# Around Y11: What One MarR-Family Regulator Asks of a Binder

Y11 on the target is an aromatic side chain in a helix, and much of the starting binder gathers around it. The binder's F9, I13, M21, I24 and F28 all pack there, and its D16 hydrogen-bonds to it. To one side lie the target's greasy I4, L7 and L14. To the other lies a polar edge that includes E18, N30 and the positively charged R58.

The target is a DNA-binding MarR family transcriptional regulator from Rikenellaceae, and the binder is a 93-residue minibinder. All the structures are computed models, and each verdict on binding is a prediction drawn from the modelled interface, not a laboratory measurement.

Target sequence: MNSICKLKDIYKALHEFEASFLKQYGITVNEGIILCMLGDGPLKVGDICADCSLSNSRLSKVLGSLEKKGYVQRTIDPNDRRVVMVELTPIGIEKRSTMSEEQVCIPDALSKLLEK

Starting binder sequence: SEVKAAEDFFEEIEGDDNESMLEIKVLFSPLVLIVVENGEEAGSKEAKRLARRIRKYIKDQWKDVGPNARKLYYEIAKKLSPEAAAFLKELNQ

The starting binder is the first reference. A variant replaces it only if its predicted binding is better.

## 1. N18->D, M21->N and P67->S

In the binder's first loop, N18 packs against the target's H15, and M21 against Y11 and H15. P67, in helix 4, only grazes C49 and C52. What happens when all three become small or polar residues?

Prediction: the effect is negative, and the reference stays. The model settles on no confident arrangement, so the new contacts can't be read. One possible reason is that asparagine at 21 gives up methionine's greasy surface beside Y11, but the three substitutions came together.

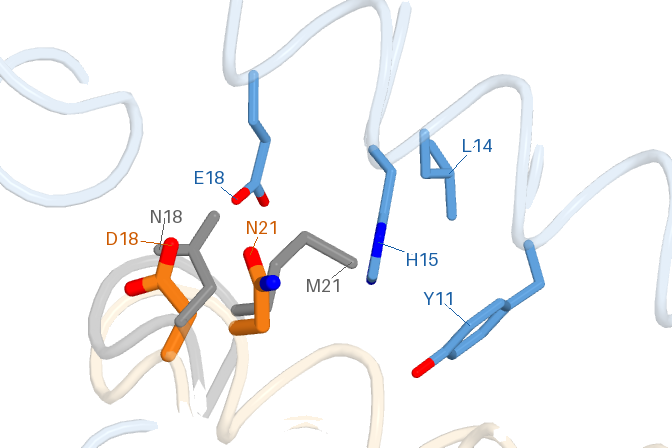
M21->N and N18->D near the target's Y11, L14, H15 and E18, with old side chains gray, new ones orange and the target's residues blue. In every panel, a dashed line is a polar contact in that particular model; the text follows the consensus of the predictions, so the two can differ.

## 2. F9->M, I13->F and P67->M

F9 and I13 share helix 1. F9 lies against the target's L7, K8 and Y11, while I13 lies against Y11 alone. P67 again makes only slight contact with C49 and C52. Can these positions trade one greasy side chain for another?

Prediction: computed binding goes down, and the reference is unchanged. Again no trustworthy pose emerges. The larger phenylalanine at 13 may crowd its neighbors, though nothing here separates its effect from the other two.

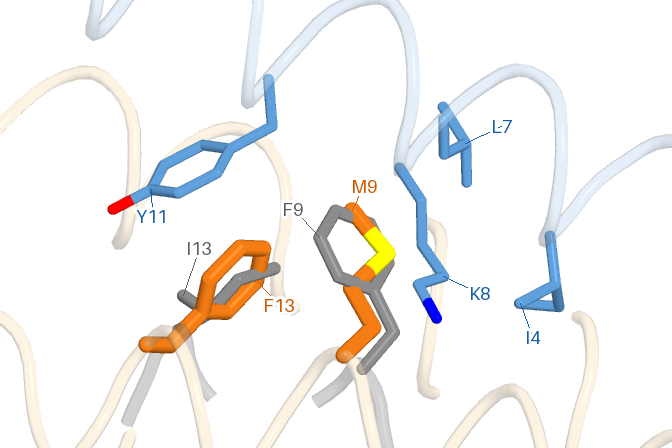
F9->M and I13->F near the target's I4, L7, K8 and Y11.

## 3. N18->M, V35->I and V65->A

N18 packs on the target's H15. V35, in helix 2, packs on S3 and I4, and V65, in a later loop, lightly touches S53. Do two larger greasy side chains and one smaller one change the picture?

Prediction: no real change, so the reference stays. M18 now reaches E18 and A19 as well as H15, and I35 adds L7 to its partners. Meanwhile G66 loses its backbone-to-backbone hydrogen bond with S53. That loss may offset the added greasy contact.

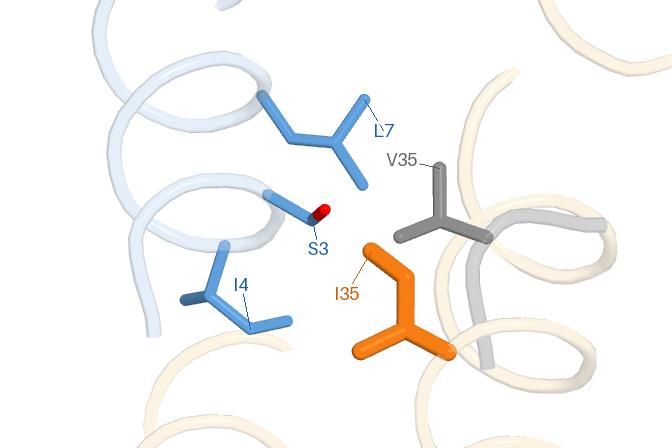
V35->I near the target's S3, I4 and L7.

## 4. E19->D and F28->M

E19, in the first loop, hydrogen-bonds to the target's R58 through its own backbone. F28, in helix 2, packs on L7, I10, Y11 and L14. Does the site notice a shorter acid and a flexible, non-aromatic side chain?

Prediction: the effect is neutral, and the reference holds. D19 keeps the backbone bond and adds salt bridges to R58 and K61, while M28 loses only L14. Both substitutions preserve the basic character of the side chain, acidic at 19 and greasy at 28, which may be why little changes.

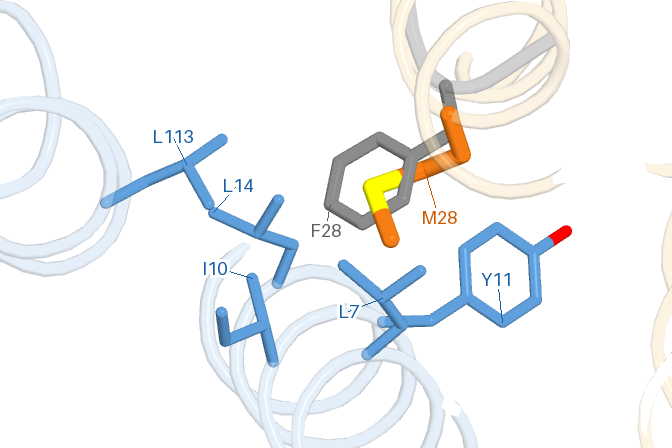
F28->M near the target's L7, I10, Y11, L14 and L113.

## 5. A5->D and N92->D

A5, near the start of helix 1, brushes the target's I4. N92, in helix 5, has no steady contact with the target. What do two added negative charges do at these outlying positions?

Prediction: computed binding stays about level, and the reference is kept. D5 packs on I4, and D92 still touches nothing steadily. N18 loses its packing on H15 and A69 its packing on S53, with no visible penalty overall. The contacts don't explain that balance.

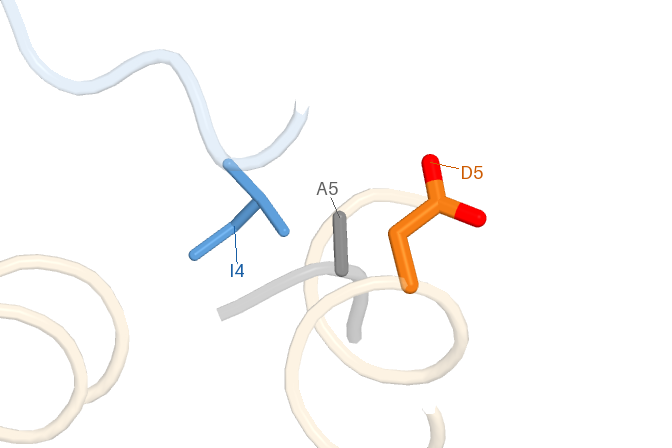
A5->D near the target's I4.

## 6. L27->R

L27 sits in helix 2 without steady target contact. What if a long, charged arginine takes its place?

Prediction: the effect is negative, and the reference remains. R27 does find partners, hydrogen-bonding to both the side chain and the backbone of the target's S53, and E23 packs on R58. A69, however, loses its packing on S53. The contacts alone don't account for the drop; one inference is that burying less greasy surface costs more than the new bonds return.

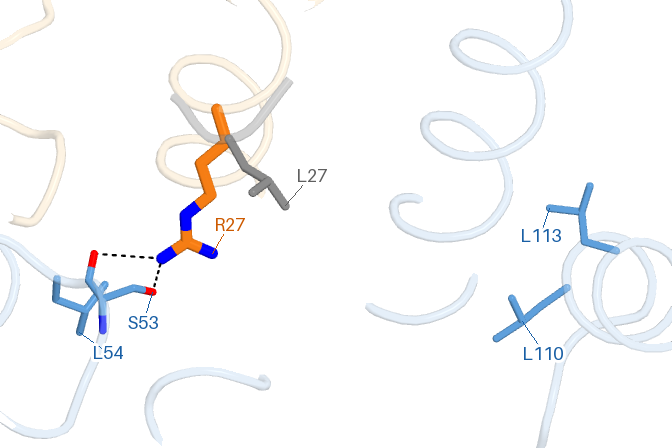
L27->R near the target's S53, L54, L110 and L113.

## 7. V35->I and L80->G

V35 packs on the target's S3 and I4 from helix 2. L80, in helix 4, makes no steady target contact. How does the pair of a larger side chain at 35 and none at 80 fare?

Prediction: computed binding goes up, and both substitutions carry forward into the new reference. I35 touches L7 as well as S3 and I4, and N68 gains a side-chain hydrogen bond to the backbone of C52. Isoleucine's extra greasy surface may help, but its share can't be separated from that of G80.

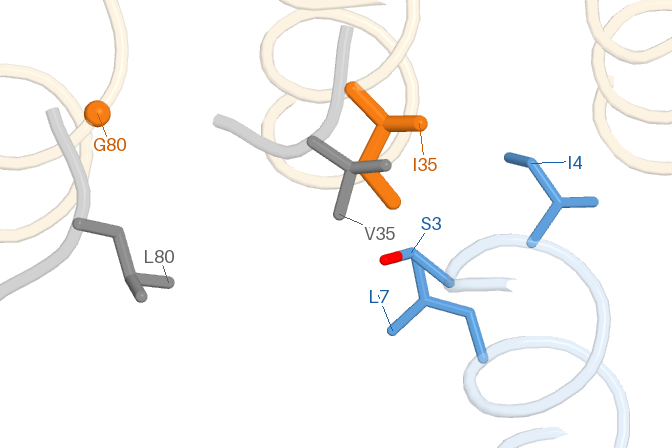
V35->I, from the variant that also carries L80->G, near the target's S3, I4 and L7.

## 8. K25->R, E37->L and A51->K

K25, in helix 2, packs on the target's Y11. E37, in the same helix, and A51, in helix 3, have no steady target contact. Do these changes, mostly away from the interface, matter?

Prediction: the effect is positive, and all three substitutions join the reference. R25 still packs on Y11, and L37 and K51 remain out of contact. The listed contacts therefore don't explain the gain, and none of the three can claim it.

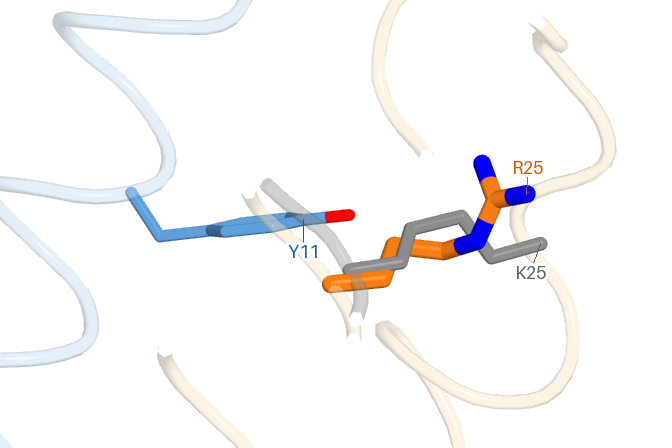
K25->R near the target's Y11.

## 9. F9->Q, D16->E and E19->A

F9 packs on the target's L7, K8 and Y11. D16, in the first loop, hydrogen-bonds to Y11 and H15, and E19 holds R58 through its backbone. Can the site absorb a polar residue, a longer acid and a lost charge together?

Prediction: computed binding goes down sharply, and the reference stays. No confident pose survives. Polar glutamine is a poor replacement for an aromatic ring in a greasy pocket, which may contribute, but the other two substitutions could be just as important.

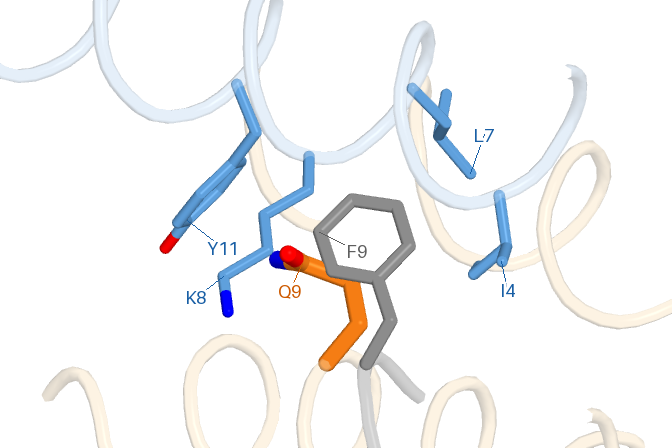
F9->Q near the target's I4, L7, K8 and Y11.

## 10. E19->R and E23->N

E19 bonds to the target's R58 through its backbone. E23, one helical turn into the same stretch, forms a salt bridge with R58 and packs on L54. What if neither position is acidic?

Prediction: the effect is strongly negative, and the reference is retained. R19 has no steady contact, and N23 swaps the salt bridge for a side-chain bond to the backbone of S53. M21 and R25 also lose Y11, and N68 loses C52. Removing two negative charges near R58, and adding a positive one, plausibly hurts.

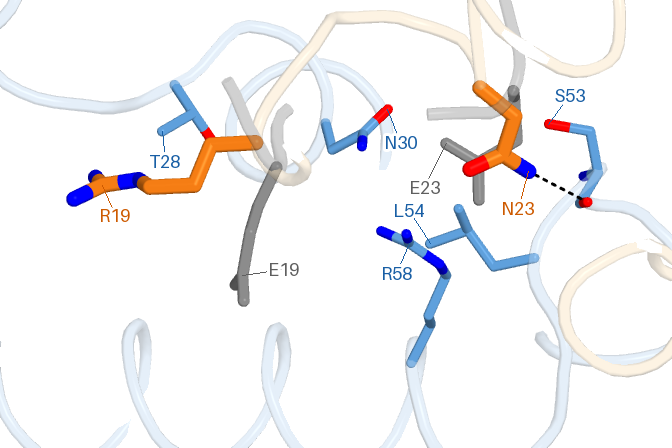
E23->N and E19->R near the target's T28, N30, S53, L54 and R58.

## 11. E19->R

Here the reference keeps E23, and only E19 changes, giving up an acid whose backbone bonds to the target's R58. How much does this position matter by itself?

Prediction: computed binding falls far, and the reference stands. R19 makes no steady contact. E23 gains a hydrogen bond to N30 and M21 packs on V29, but M21 leaves Y11 and H15, and S20 leaves T28. With a single substitution, the loss belongs to E19->R; repulsion between like charges near R58 is a reasonable inference.

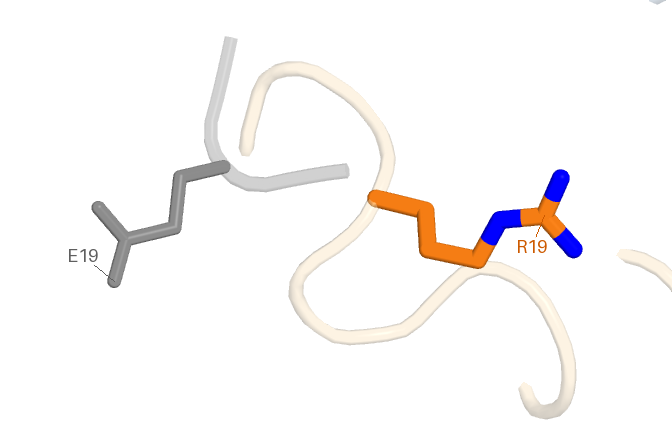
E19->R, with the old binder laid onto the new pose and no target residue close enough to be drawn.

## 12. F9->Y, E12->K and K63->N

F9 packs on the target's L7, K8 and Y11. E12, also in helix 1, lightly touches K8 and Y11, and K63, in helix 3, lightly touches S55. Do a hydroxyl at 9 and two altered charges suit the surface?

Prediction: the effect is negative, and the reference is unchanged. Y9 keeps all its packing and adds a side-chain hydrogen bond to the backbone of L7. K12 loses its light contacts, N63 still grazes S55, and A5 lets go of I4. Putting a lysine near the target's K8 may be unfavorable, though the trial doesn't isolate it.

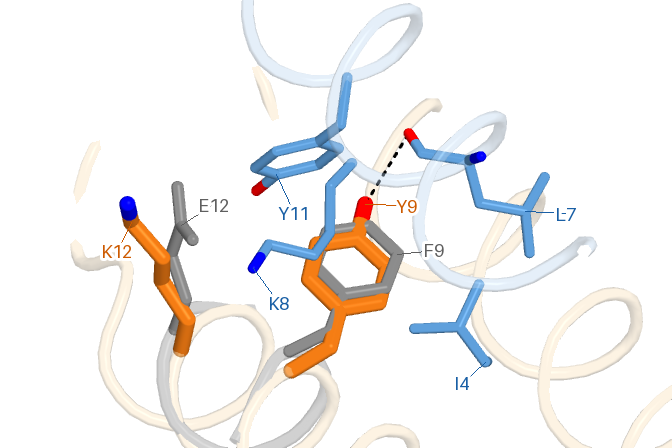
F9->Y and E12->K near the target's I4, L7, K8 and Y11.

## 13. S20->V, E23->N and I24->V

S20, at the end of the loop, packs on the target's E18 and T28. E23 holds R58 in a salt bridge and packs on L54, and I24 packs on Y11 and L14. What follows when all three neighbors change?

Prediction: computed binding goes down by a wide margin, and the reference holds. V20 and V24 keep the same packing partners. N23 instead loses the salt bridge and hydrogen-bonds to S53, and N68 loses its bond to C52. The missing charge pair at R58 is the likeliest reason, but not a proven one.

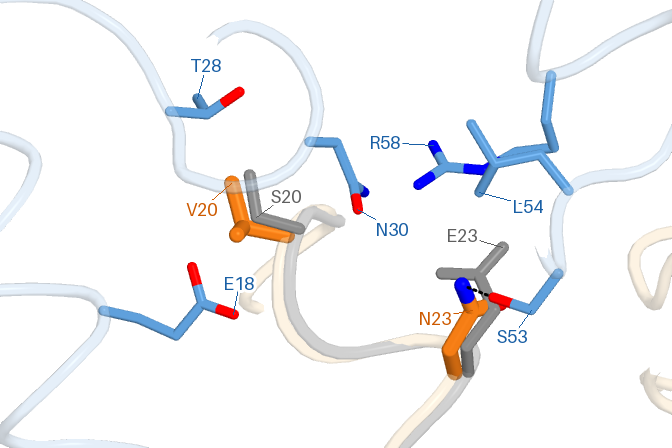
S20->V and E23->N near the target's E18, T28, N30, S53, L54 and R58.

## 14. P30->V

P30 lies within helix 2 and touches no target residue steadily. Does swapping a proline for valine there reach the interface at all?

Prediction: the effect is positive, and V30 enters the reference. It makes no steady contact either. S20 gains a backbone hydrogen bond to the target's N30, while M21 loses Y11, L22 loses R58 and E23 loses L54. Because proline fits poorly inside helices, a better-formed helix 2 is a fair inference.

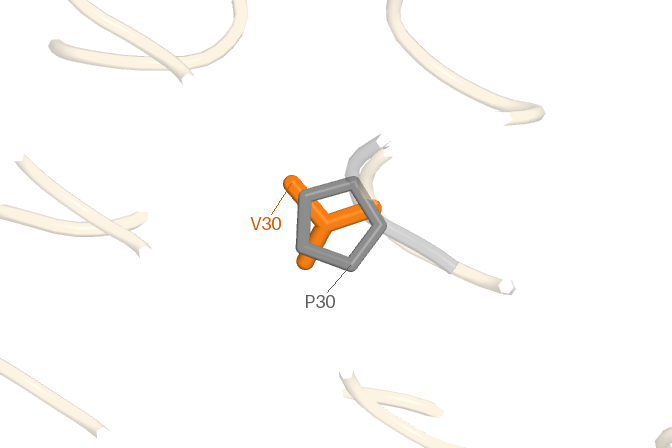
P30->V, with no target residue close enough to be drawn.

## 15. A5->D

A5 packs on the target's I4 in the current reference. With N92 left alone this time, what does aspartate at 5 do?

Prediction: computed binding is essentially unchanged, so A5 stays. D5 keeps I4 and adds a hydrogen bond to N2. At this edge of the interface, one more polar contact seems to be worth little.

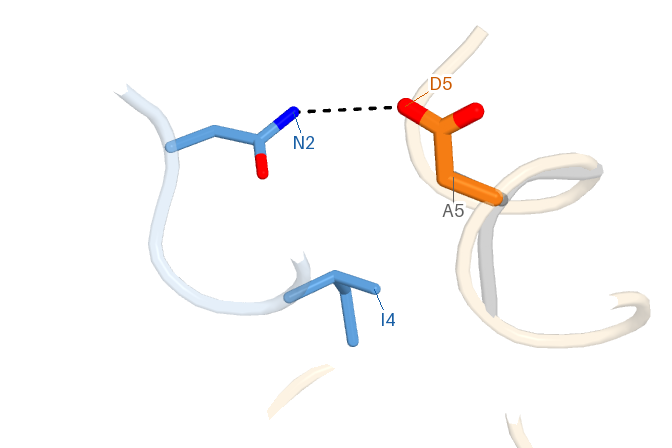
A5->D near the target's N2 and I4.

## 16. S20->P, V65->I and G66->R

S20 hydrogen-bonds to the target's E18, packs on T28 and bonds to N30 through its backbone. V65 grazes S55, and G66 shares a backbone-to-backbone bond with S53. Can these two loops take bulkier residues?

Prediction: the effect is strongly negative, and the reference survives. P20 packs on E18 and T28 but loses both hydrogen bonds. I65 only grazes R58. R66 reaches N30, C52, S53 and L54, yet sits close to R58, and N68 loses its bonds to A50 and C52. Like charges at R58 may be part of the cost, alongside the other changes.

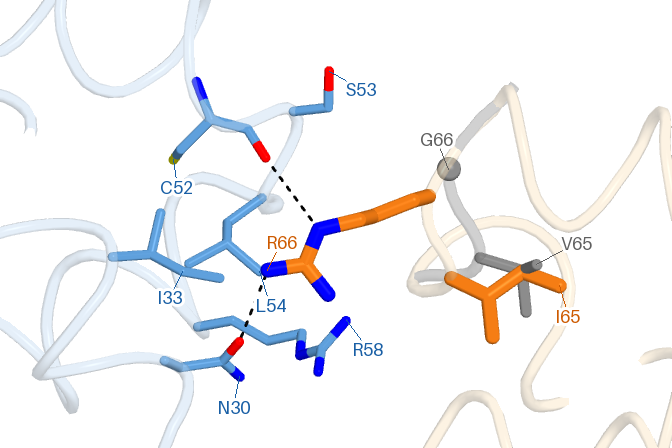
G66->R and V65->I near the target's N30, I33, C52, S53, L54 and R58, with the old binder laid onto the new pose.

## 17. L22->E, I24->Q and R25->K

These neighbors open helix 2. L22 grazes the target's R58, while I24 and R25 both pack on Y11. Does a new acid near R58 combine well with a polar residue and a lysine near Y11?

Prediction: computed binding goes down, and the reference stays. E22 does form a salt bridge with R58, but Q24 and K25 now make only light contact with Y11. S20 also loses its bonds to E18 and N30. Weaker greasy packing from glutamine may outweigh the new charge pair, though the edits aren't separated.

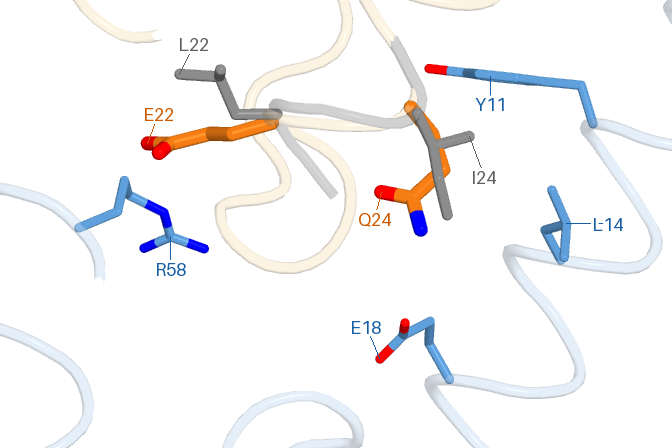
I24->Q and L22->E near the target's Y11, L14, E18 and R58.

## 18. F9->L and F28->M

F9 packs on the target's L7, K8 and Y11, and F28 on L7, I10, Y11 and L14. Does the interface need both aromatic rings?

Prediction: the effect is neutral, and both phenylalanines remain in the reference. L9 keeps every partner, while M28 keeps L7 and Y11. G66 loses its backbone bond with S53. Greasy surface, more than aromaticity, seems to be what these positions supply.

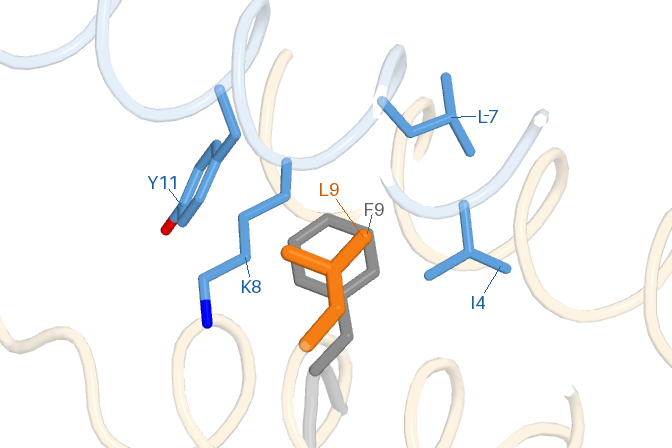
F9->L near the target's I4, L7, K8 and Y11.

## 19. L22->M, E23->K and F28->W

L22 grazes the target's R58, E23 forms a salt bridge with it, and F28 packs on L7, I10, Y11 and L14. What do a flexible side chain, a reversed charge and a larger ring do together?

Prediction: computed binding drops steeply, and the reference is kept. M22 packs on R58, and W28 keeps all of its partners and adds a bond to the backbone of L7. K23 bonds to the backbone of C52 but loses the salt bridge, and S20 loses E18, T28 and N30. A positive charge facing R58 is a plausible culprit, not an isolated one.

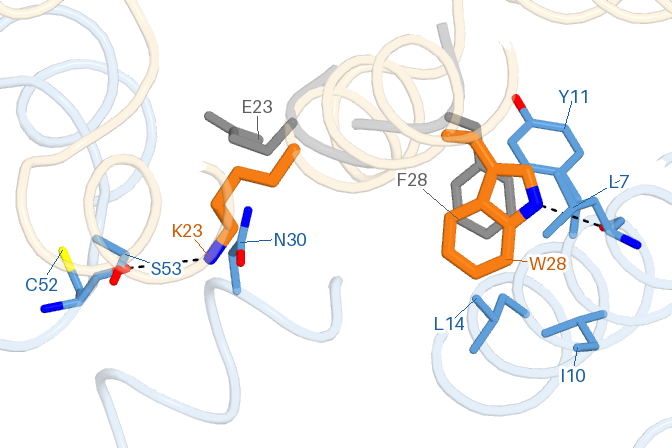
F28->W and E23->K near the target's L7, I10, Y11, L14, N30, C52 and S53.

## The best design

The best prediction belongs to the P30->V variant, which also carries V35->I, L80->G, K25->R, E37->L and A51->K. Its computed binding is far better than the starting binder's.

Final binder sequence: SEVKAAEDFFEEIEGDDNESMLEIRVLFSVLVLIIVLNGEEAGSKEAKRLKRRIRKYIKDQWKDVGPNARKLYYEIAKKGSPEAAAFLKELNQ

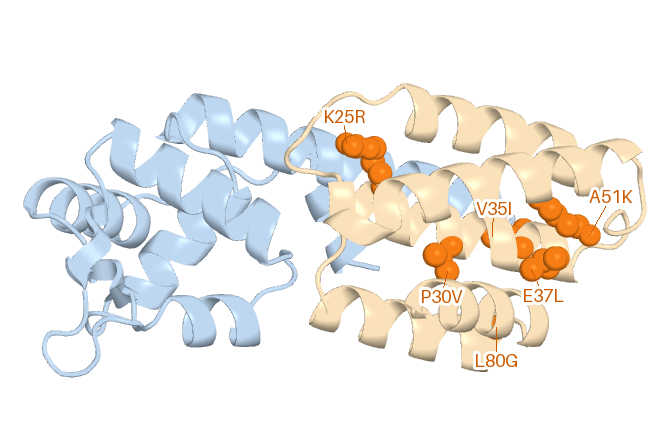
The whole final complex, with the target pale blue, the binder pale orange and the side chains that differ from the start shown as orange spheres.

## What this target wants from a binder

The predictions favor a greasy face against the target's I4, L7, Y11 and L14, supplied by binder positions 9, 24, 28 and 35. Leucine at 9 and methionine at 28 are tolerated, so an aromatic ring isn't strictly required. Polar glutamine at 9 or 24 appears only in losing combinations, as do methionine and tyrosine at 9, so those cautions remain tentative. Isoleucine at 35 is neutral in one combination and favorable in another.

Near R58, the predictions favor acids. Position 19 gives the clearest lesson: arginine alone is strongly unfavorable, while aspartate is tolerated alongside F28->M. Every variant that removes the acid at 23 falls far, though always with other changes. It seems wise to avoid adding positive charge here, including at 66.

Helix 2 also matters where it doesn't touch the target. Valine for proline at 30 helps by itself, and arginine for leucine at 27 hurts by itself, despite its new hydrogen bonds. A new contact is therefore no guarantee of better predicted binding. Position 5, at the edge, accepts either alanine or aspartate.